Student: The target is large ribosomal subunit protein bL21 from a Candidatus Kuenenbacteria bacterium: MSKIAVVRTGGKQYVVKEKDTIKAEKLNLNVGDKLDLEVLMLGEEDGSKVEVGQPVLSTKSKAKVVEQGRAKKIRVVHYKNKTRQHKVYGHRQPFTKLEIESLG

The starting nanobody, numbered sequentially along its chain, is: QVQLQESGGGLVQPGGSLRLSCIASGRTLDNYFVGWFRQVPGKERTFVSGIFWELGSTYYVNSVKGRFTISRDRAKNTVYLQMNSLKPEDTAVYYCAAVQADSTKIYWGQGTQVTVSS

Structure prediction before any mutation:
Amino acid sequence: MSKIAVVRTGGKQYVVKEKDTIKAEKLNLNVGDKLDLEVLMLGEEDGSKVEVGQPVLSTKSKAKVVEQGRAKKIRVVHYKNKTRQHKVYGHRQPFTKLEIESLG
Amino acid sequence: QVQLQESGGGLVQPGGSLRLSCIASGRTLDNYFVGWFRQVPGKERTFVSGIFWELGSTYYVNSVKGRFTISRDRAKNTVYLQMNSLKPEDTAVYYCAAVQADSTKIYWGQGTQVTVSS
């Protein structure tokens, strides 16, 4: 029986199990640093013993920073209404990869 | 007590679509998390998608992201699961479950069969 959780960090939510990794919005932390994540829901994967926060539970998920990096390039295009001039910029979204150590 | 009734299951070909409904009765779903789970015979039931009723925040397992959409209609006290681009691997009995905040009690529906086959 596996536990699952919905955790929140950087304004986004993730469905996770222990040992999962997620790519979150960049955090100013070092690889190896630990942090707490908000838990919105915690339960067994089969649906038993599900707890739901209002909006968060009092318990926290524990995570560790395993990587700091940048995502693949995305193209950013700017338009002007009266002229169709286009500028395309390379942009790589910074991320922090987290490994989930405990769910709550 | 909350009572849940699923509907909308059936037989479809791969690539087809179905919309499941979960109608709640007995009380409103204020402060509830409502989830869809699925079970293949001989296997344990697994989480598919969920929604916090008041907040409207939605959650999906990776295998269904981009293909399934969960939503709710507050006036009808109903949660939907729109399933597109169905694959044989999606074949299962789909259950709706509701959990009130800070409660460990789970209310389950009876399930609706979804079969994806040629």
């Amino acid at each position: 029986m596996s536990k699952i959780a919905v955790v929140r960090t950087g304004g986004k939510q993730y469905v996770v199990k222990e040992k999962d990794t997620i790519k979150a919005e960049k955090l100013n932390l070092n690889v190896g640093d630990k942090l707490d994540l908000e838990v919105l829901m915690l339960g067994e994967e089969d649906g038993s013993k599900v707890e739901v926060g209002q909006p968060v539970l009092s318990t926290k998920s524990k995570a560790k920073v395993v990587e700091q990096g940048r995502a693949k390039k995305i193209r950013v295009v700017h338009y002007k209404n009266k002229t169709r001039q286009h500028k395309v910029y390379g942009h790589r979204q910074p991320f922090t990869k987290l490994e989930i150590e405990s769910l709550g | 007590q909350v009572q849940l009734q699923e509907s909308g299951g059936g037989l479809v070909q791969p690539g087809g679509s179905l919309r499941l409904s979960c109608i709640a009765s007995g009380r409103t779903l204020d402060n509830y998390f409502v989830g869809w789970f699925r079970q293949v015979p001989g296997k344990e039931r697994t989480f598919v998608s969920g929604i916090f009723w008041e907040l409207g925040s939605t959650y999906y397992v990776n295998s269904v992201k981009g293909r399934f959409t969960i939503s709710r209609d507050r006036a009808k006290n109903t949660v939907y699961l729109q399933m597109n681009s169905l694959k044989p691997e999606d074949t299962a009995v789909y259950y709706c479950a509701a959990v009130q905040a800070d409660s460990t009690k789970i209310y389950w529906g009876q399930g609706t069969q979804v079969t994806v086959s040629s």

Tutor: Every structure and binding outcome here is predicted rather than measured.

Student: In the nanobody, are Phe52 to Ile, Ala101 to Arg and Ile106 to Phe together harmful or helpful?

Tutor: Harmful, by prediction. Originally, CDR2's Phe52 packs against target Leu40 and Val52, while in CDR3 Ala101 meets target Gln54 and Ile106 meets target Lys49 and Val50. The mutant has no reliable pose, so the cause is unclear. The starting design remains our reference.

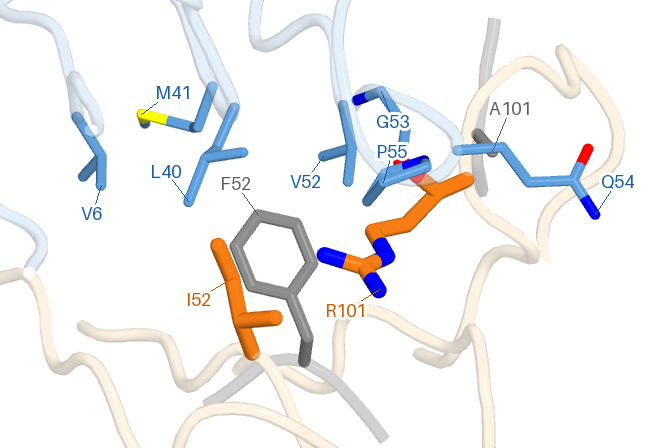
Ala101 to Arg and Phe52 to Ile near target Leu40, Val52 and Gln54, with old side chains gray, new ones orange and target residues blue. These views use one predicted model apiece and draw its polar contacts as dashes; a bond that most other predictions lack is treated as absent in the text.

Student: Does Asp102 to Tyr bind tighter or looser?

Tutor: Neither; predicted affinity matches the reference, which stays. Both residues make a backbone hydrogen bond with target Val52. Tyrosine adds packing on target Gly53, Gln54 and Leu57 and bonds to the Gln54 and Val56 backbones, but more contact brings no evident gain.

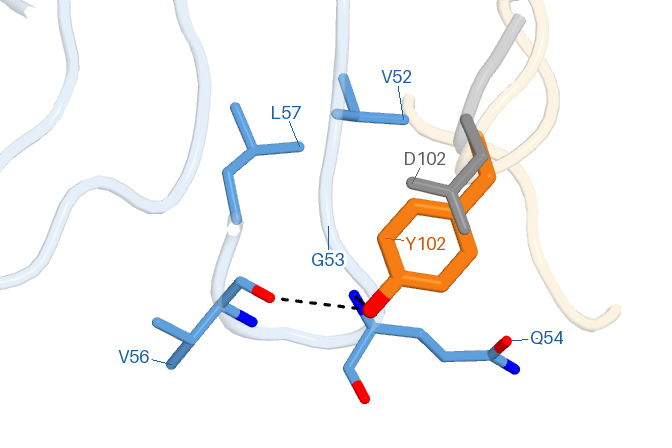
Asp102 to Tyr beside target Val52, Gln54 and Leu57.

Student: Say whether Ser57 to Tyr, Asp102 to Gly and Ser103 to Gly raise binding.

Tutor: They do in the prediction, and this becomes the reference. In CDR2, Ser57 has no steady contact, whereas Tyr57 hydrogen-bonds to target Arg8 and packs against target Gln13 and Leu40. Gly102 keeps the backbone bond to target Val52, and Gly103 adds one where serine only grazed the surface. Glycine's flexibility may help the loop fit that strand, though no substitution is isolated.

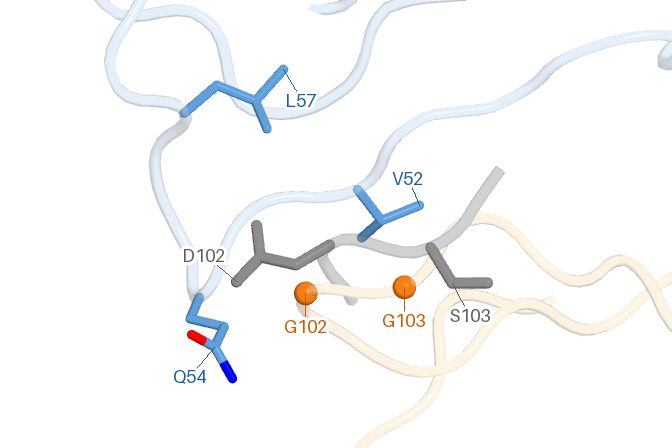
Asp102 to Gly and Ser103 to Gly near target Val52, Gln54 and Leu57.

Student: In what direction would Tyr57 to Ser with Ile106 to Leu move binding?

Tutor: Predicted binding stays put, as does the reference. Serine gives up the target Arg8 bond and Leu40 packing. Leu106 keeps target Val50 and trades Lys49 for Gly47. A new backbone bond between binder Ala101 and target Gln54 may offset the losses.

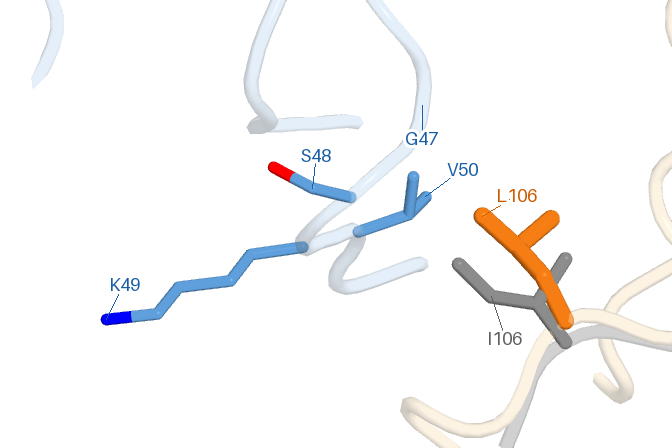
Ile106 to Leu beside target Gly47, Lys49 and Val50.

Student: Claim: Phe52 to Leu gives a better binder. Agree or disagree?

Tutor: Disagree; it is predicted to bind worse. Phenylalanine spans target Leu40 and Val52, while leucine only brushes the valine. It is still hydrophobic, but probably too small for this patch.

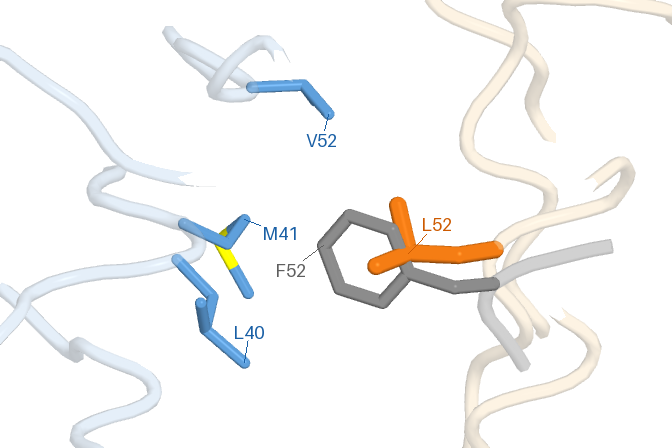
Phe52 to Leu near target Leu40, Met41 and Val52.

Student: Would you expect Tyr57 to His, Gln100 to Leu and Ile106 to Trp to destabilise the complex?

Tutor: Yes, the prediction is severe destabilisation, with no dependable pose. Histidine might not replace Tyr57's bond to target Arg8, and tryptophan might crowd target Val50. Gln100 has little contact to lose. These are only inferences.

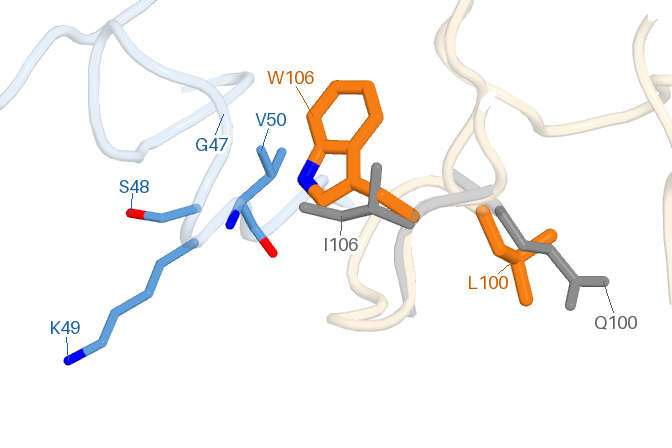
Ile106 to Trp and Gln100 to Leu laid onto the reference pose, with target Gly47, Lys49 and Val50.

Student: Is Tyr59 to Lys with Ile106 to Leu harmful or helpful?

Tutor: Very harmful in the model, which finds no convincing arrangement. CDR2's Tyr59 rests on target Val6, Gln13 and Val15. Since Leu106 appeared in a neutral mutant, suspicion falls on lysine, whose charge would be costly to bury against valines.

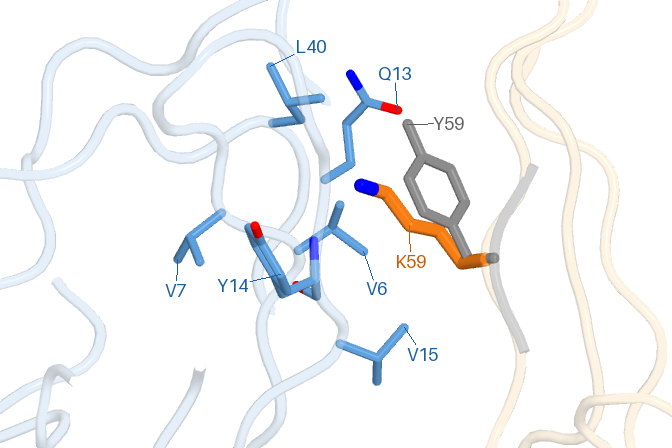
Tyr59 to Lys laid onto the reference pose near target Val6, Gln13 and Val15.

Student: Tighter or looser with Tyr57 to Ser, Val99 to Gly and Thr104 to Ser?

Tutor: Much looser, by prediction, and the pose is uncertain. In the reference's CDR3, Val99 packs against target Val50 and Val52, and Thr104 against target Glu51. Ser57 was tolerated earlier, so stripping nonpolar bulk from CDR3 is a plausible cause.

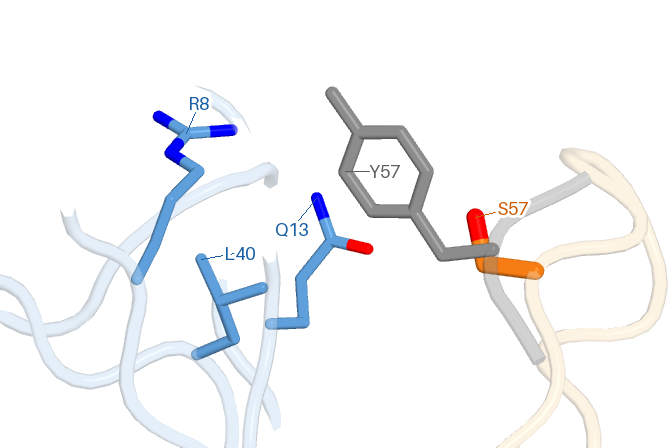
Tyr57 to Ser near target Arg8, Gln13 and Leu40.

Student: Say whether Tyr59 to Phe raises binding.

Tutor: It does, by a large predicted margin, and we carry it forward. The ring keeps target Val6 and Val15 and loses Gln13. Contacts alone don't explain the gain, but only a hydroxyl is removed, and burying it near valines may cost favourable interactions with water.

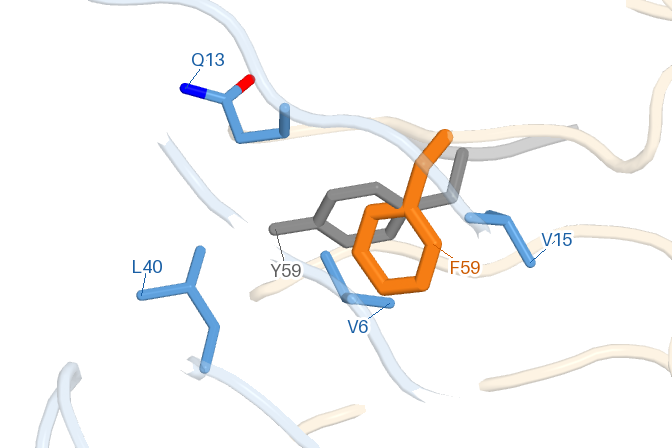
Tyr59 to Phe beside target Val6, Gln13 and Val15.

Student: Which way would Tyr57 to Ser, Phe59 to Tyr and Thr104 to Ser move binding?

Tutor: Sharply downward, as modelled. Ser57 loses target Arg8 and Leu40, and Ser104 only skims target Val50 and Glu51. Tyr59 regains target Gln13 but restores the hydroxyl whose removal helped, which probably explains part of the drop.

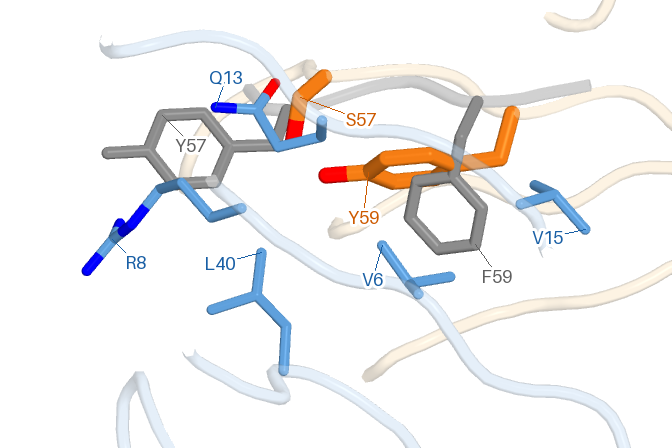
Phe59 to Tyr and Tyr57 to Ser near target Val6, Arg8, Gln13 and Val15.

Student: Claim: Tyr57 to Arg with Gly103 to Ser beats the reference. Agree?

Tutor: Disagree; computed binding is worse. Arg57 puts a positive charge near target Arg8, replacing a hydrogen bond with likely repulsion. Ser103 loses the backbone bond to target Val52, and binder Thr104 leaves target Glu51. Either substitution could be responsible.

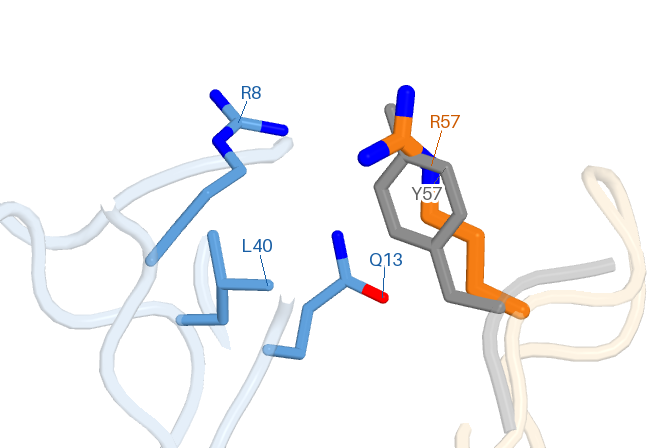
Tyr57 to Arg near target Arg8, Gln13 and Leu40.

Student: Would Phe59 to Tyr with Ile106 to Leu destabilise the complex?

Tutor: Yes, it is expected to be much less stable. Tyr59 keeps target Val6 but loses Val15, while Leu106 again trades target Lys49 for Gly47. Given the earlier mutants, the returning hydroxyl is the likelier cause.

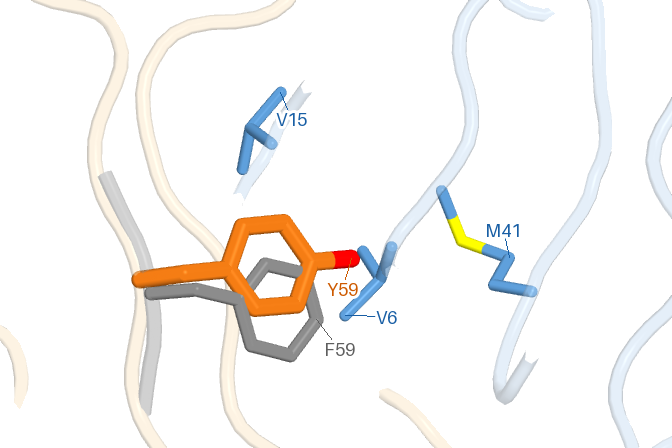
Phe59 to Tyr beside target Val6, Val15 and Met41.

Student: Are Asn31 to Ser, Phe52 to Ile and Val99 to Ile harmful or helpful?

Tutor: Strongly harmful, the prediction says. Position 31 in CDR1 makes no steady contact either way, and Ile99 keeps target Val50 and Val52. Ile52 holds target Leu40 but loses Val52, and the unchanged binder Tyr57 loses its bond to target Arg8. That fits a need for the ring at binder position 52, without isolating it.

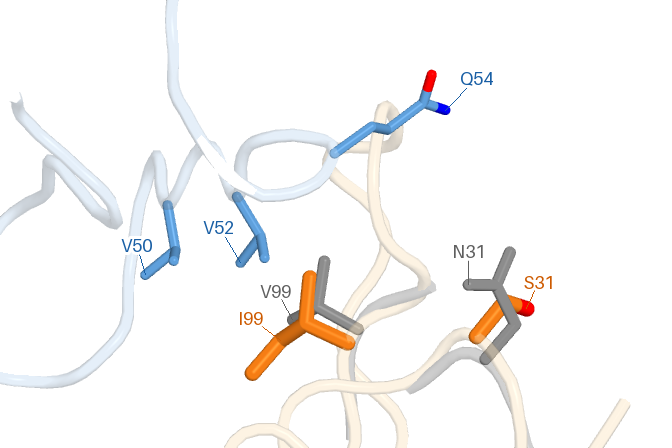
Val99 to Ile and Asn31 to Ser, with target Val50, Val52 and Gln54.

Student: Is Tyr57 to Thr alone tighter or looser?

Tutor: Looser, by prediction. Threonine keeps target Gln13 but loses Arg8 and Leu40, probably for lack of reach. The earlier neutral mutant with Ser57 suggests that the cost of a short side chain depends on the other residues present.

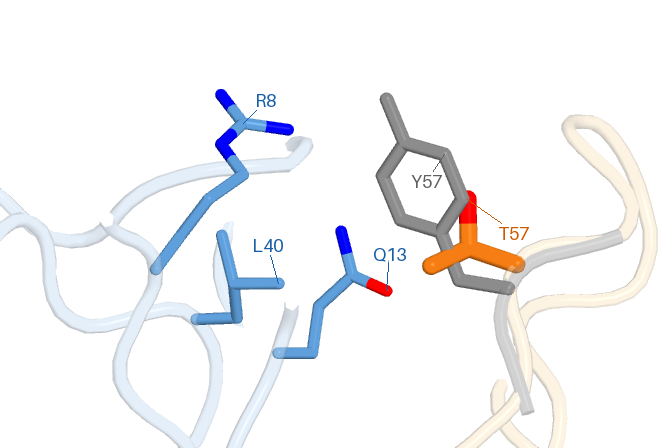
Tyr57 to Thr near target Arg8, Gln13 and Leu40.

Student: Say whether Tyr57 to Phe, Val99 to Ile and Gly103 to Leu raise binding.

Tutor: They don't; predicted binding falls steeply. Phe57 lacks the hydroxyl to bond with target Arg8 and keeps only Gln13. Ile99 loses target Val50, and Leu103 loses the backbone bond to target Val52. With all three changing, the blame can't be divided.

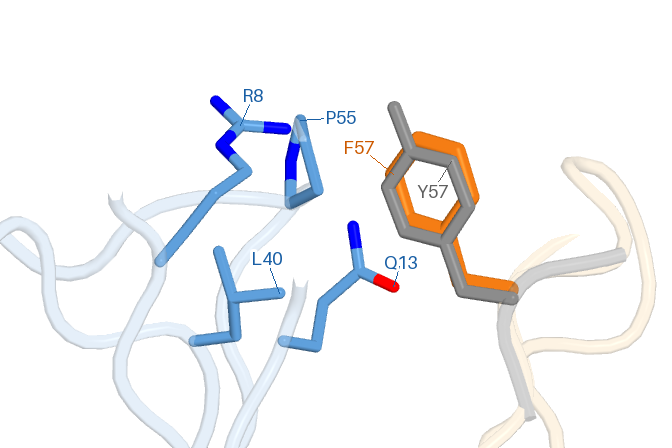
Tyr57 to Phe near target Arg8, Gln13, Leu40 and Pro55.

Student: In what direction would Phe33 to Tyr with Thr58 to His move binding?

Tutor: Upward in the model, giving a new reference. In CDR1, Phe33 packs against target Met41 and Val52. Tyrosine keeps both, adds Leu40 and Pro55, and hydrogen-bonds to the Pro55 backbone, so this hydroxyl has a partner. His58 makes a backbone hydrogen bond to target Gln13, which threonine hardly reached. Meanwhile, binder Phe52 shifts from target Leu40 and Val52 to Pro55. The credit belongs to the pair.

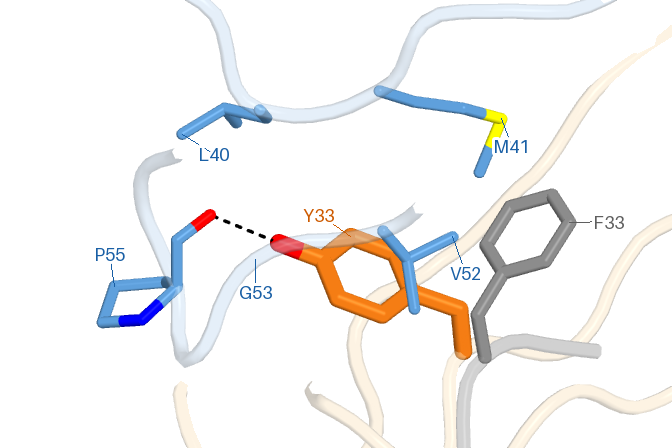
Phe33 to Tyr beside target Leu40, Met41, Val52 and Pro55.

Student: Claim: Phe59 to Met binds better than the reference. Agree?

Tutor: Disagree; its predicted binding is weaker. Methionine keeps target Val6, Gln13 and Val15 but loses Met41, which Phe59 now reaches. Binder Tyr33 also loses its bond to target Pro55. A rigid, flat ring probably supports this surface better than a flexible chain.

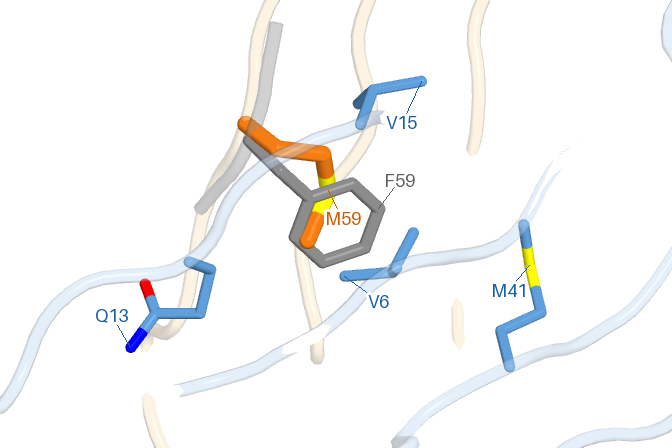
Phe59 to Met near target Val6, Gln13, Val15 and Met41.

Student: Which design comes out best overall?

Tutor: The one carrying Phe33 to Tyr, Ser57 to Tyr, Thr58 to His, Tyr59 to Phe, Asp102 to Gly and Ser103 to Gly. It has a confidently modelled interface and is predicted to bind far better than the start: QVQLQESGGGLVQPGGSLRLSCIASGRTLDNYYVGWFRQVPGKERTFVSGIFWELGYHFYVNSVKGRFTISRDRAKNTVYLQMNSLKPEDTAVYYCAAVQAGGTKIYWGQGTQVTVSS

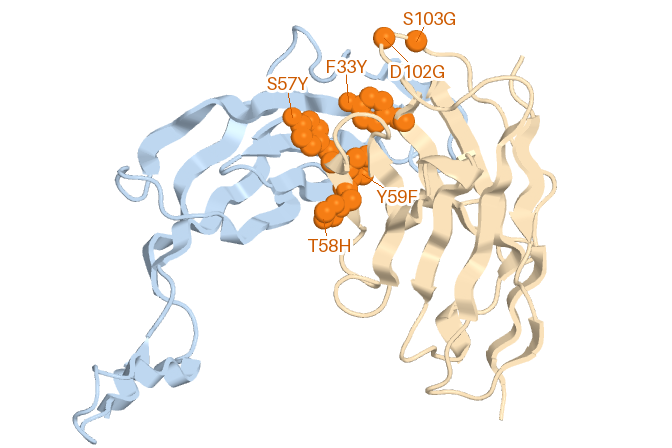
The final complex, with the target pale blue, the binder pale orange and side chains that differ from the start as orange spheres.

Student: What does this target want from a binder?

Tutor: The predictions most clearly favor phenylalanine at binder position 59, against target Val6 and Val15. They also favor a ring at 52, and tyrosines at 57 and 33, where hydroxyls can bond to target Arg8 and the Pro55 backbone. His58 adds a backbone bond, though it appears only alongside Tyr33.

In CDR3, the favored designs have glycines at 102 and 103 bonding to the target's Val52 backbone, with modest nonpolar side chains at 99 and 106 against target Val50. Framework Phe37, Phe47 and Trp108 also pack against the target, but their preferences are untested.

The predictions argue against tyrosine or methionine at binder position 59 and leucine at 52. Less certainly, because the evidence comes from combined substitutions, they discourage lysine at 59, positive charge facing target Arg8, and replacing binder Val99 or Gly103.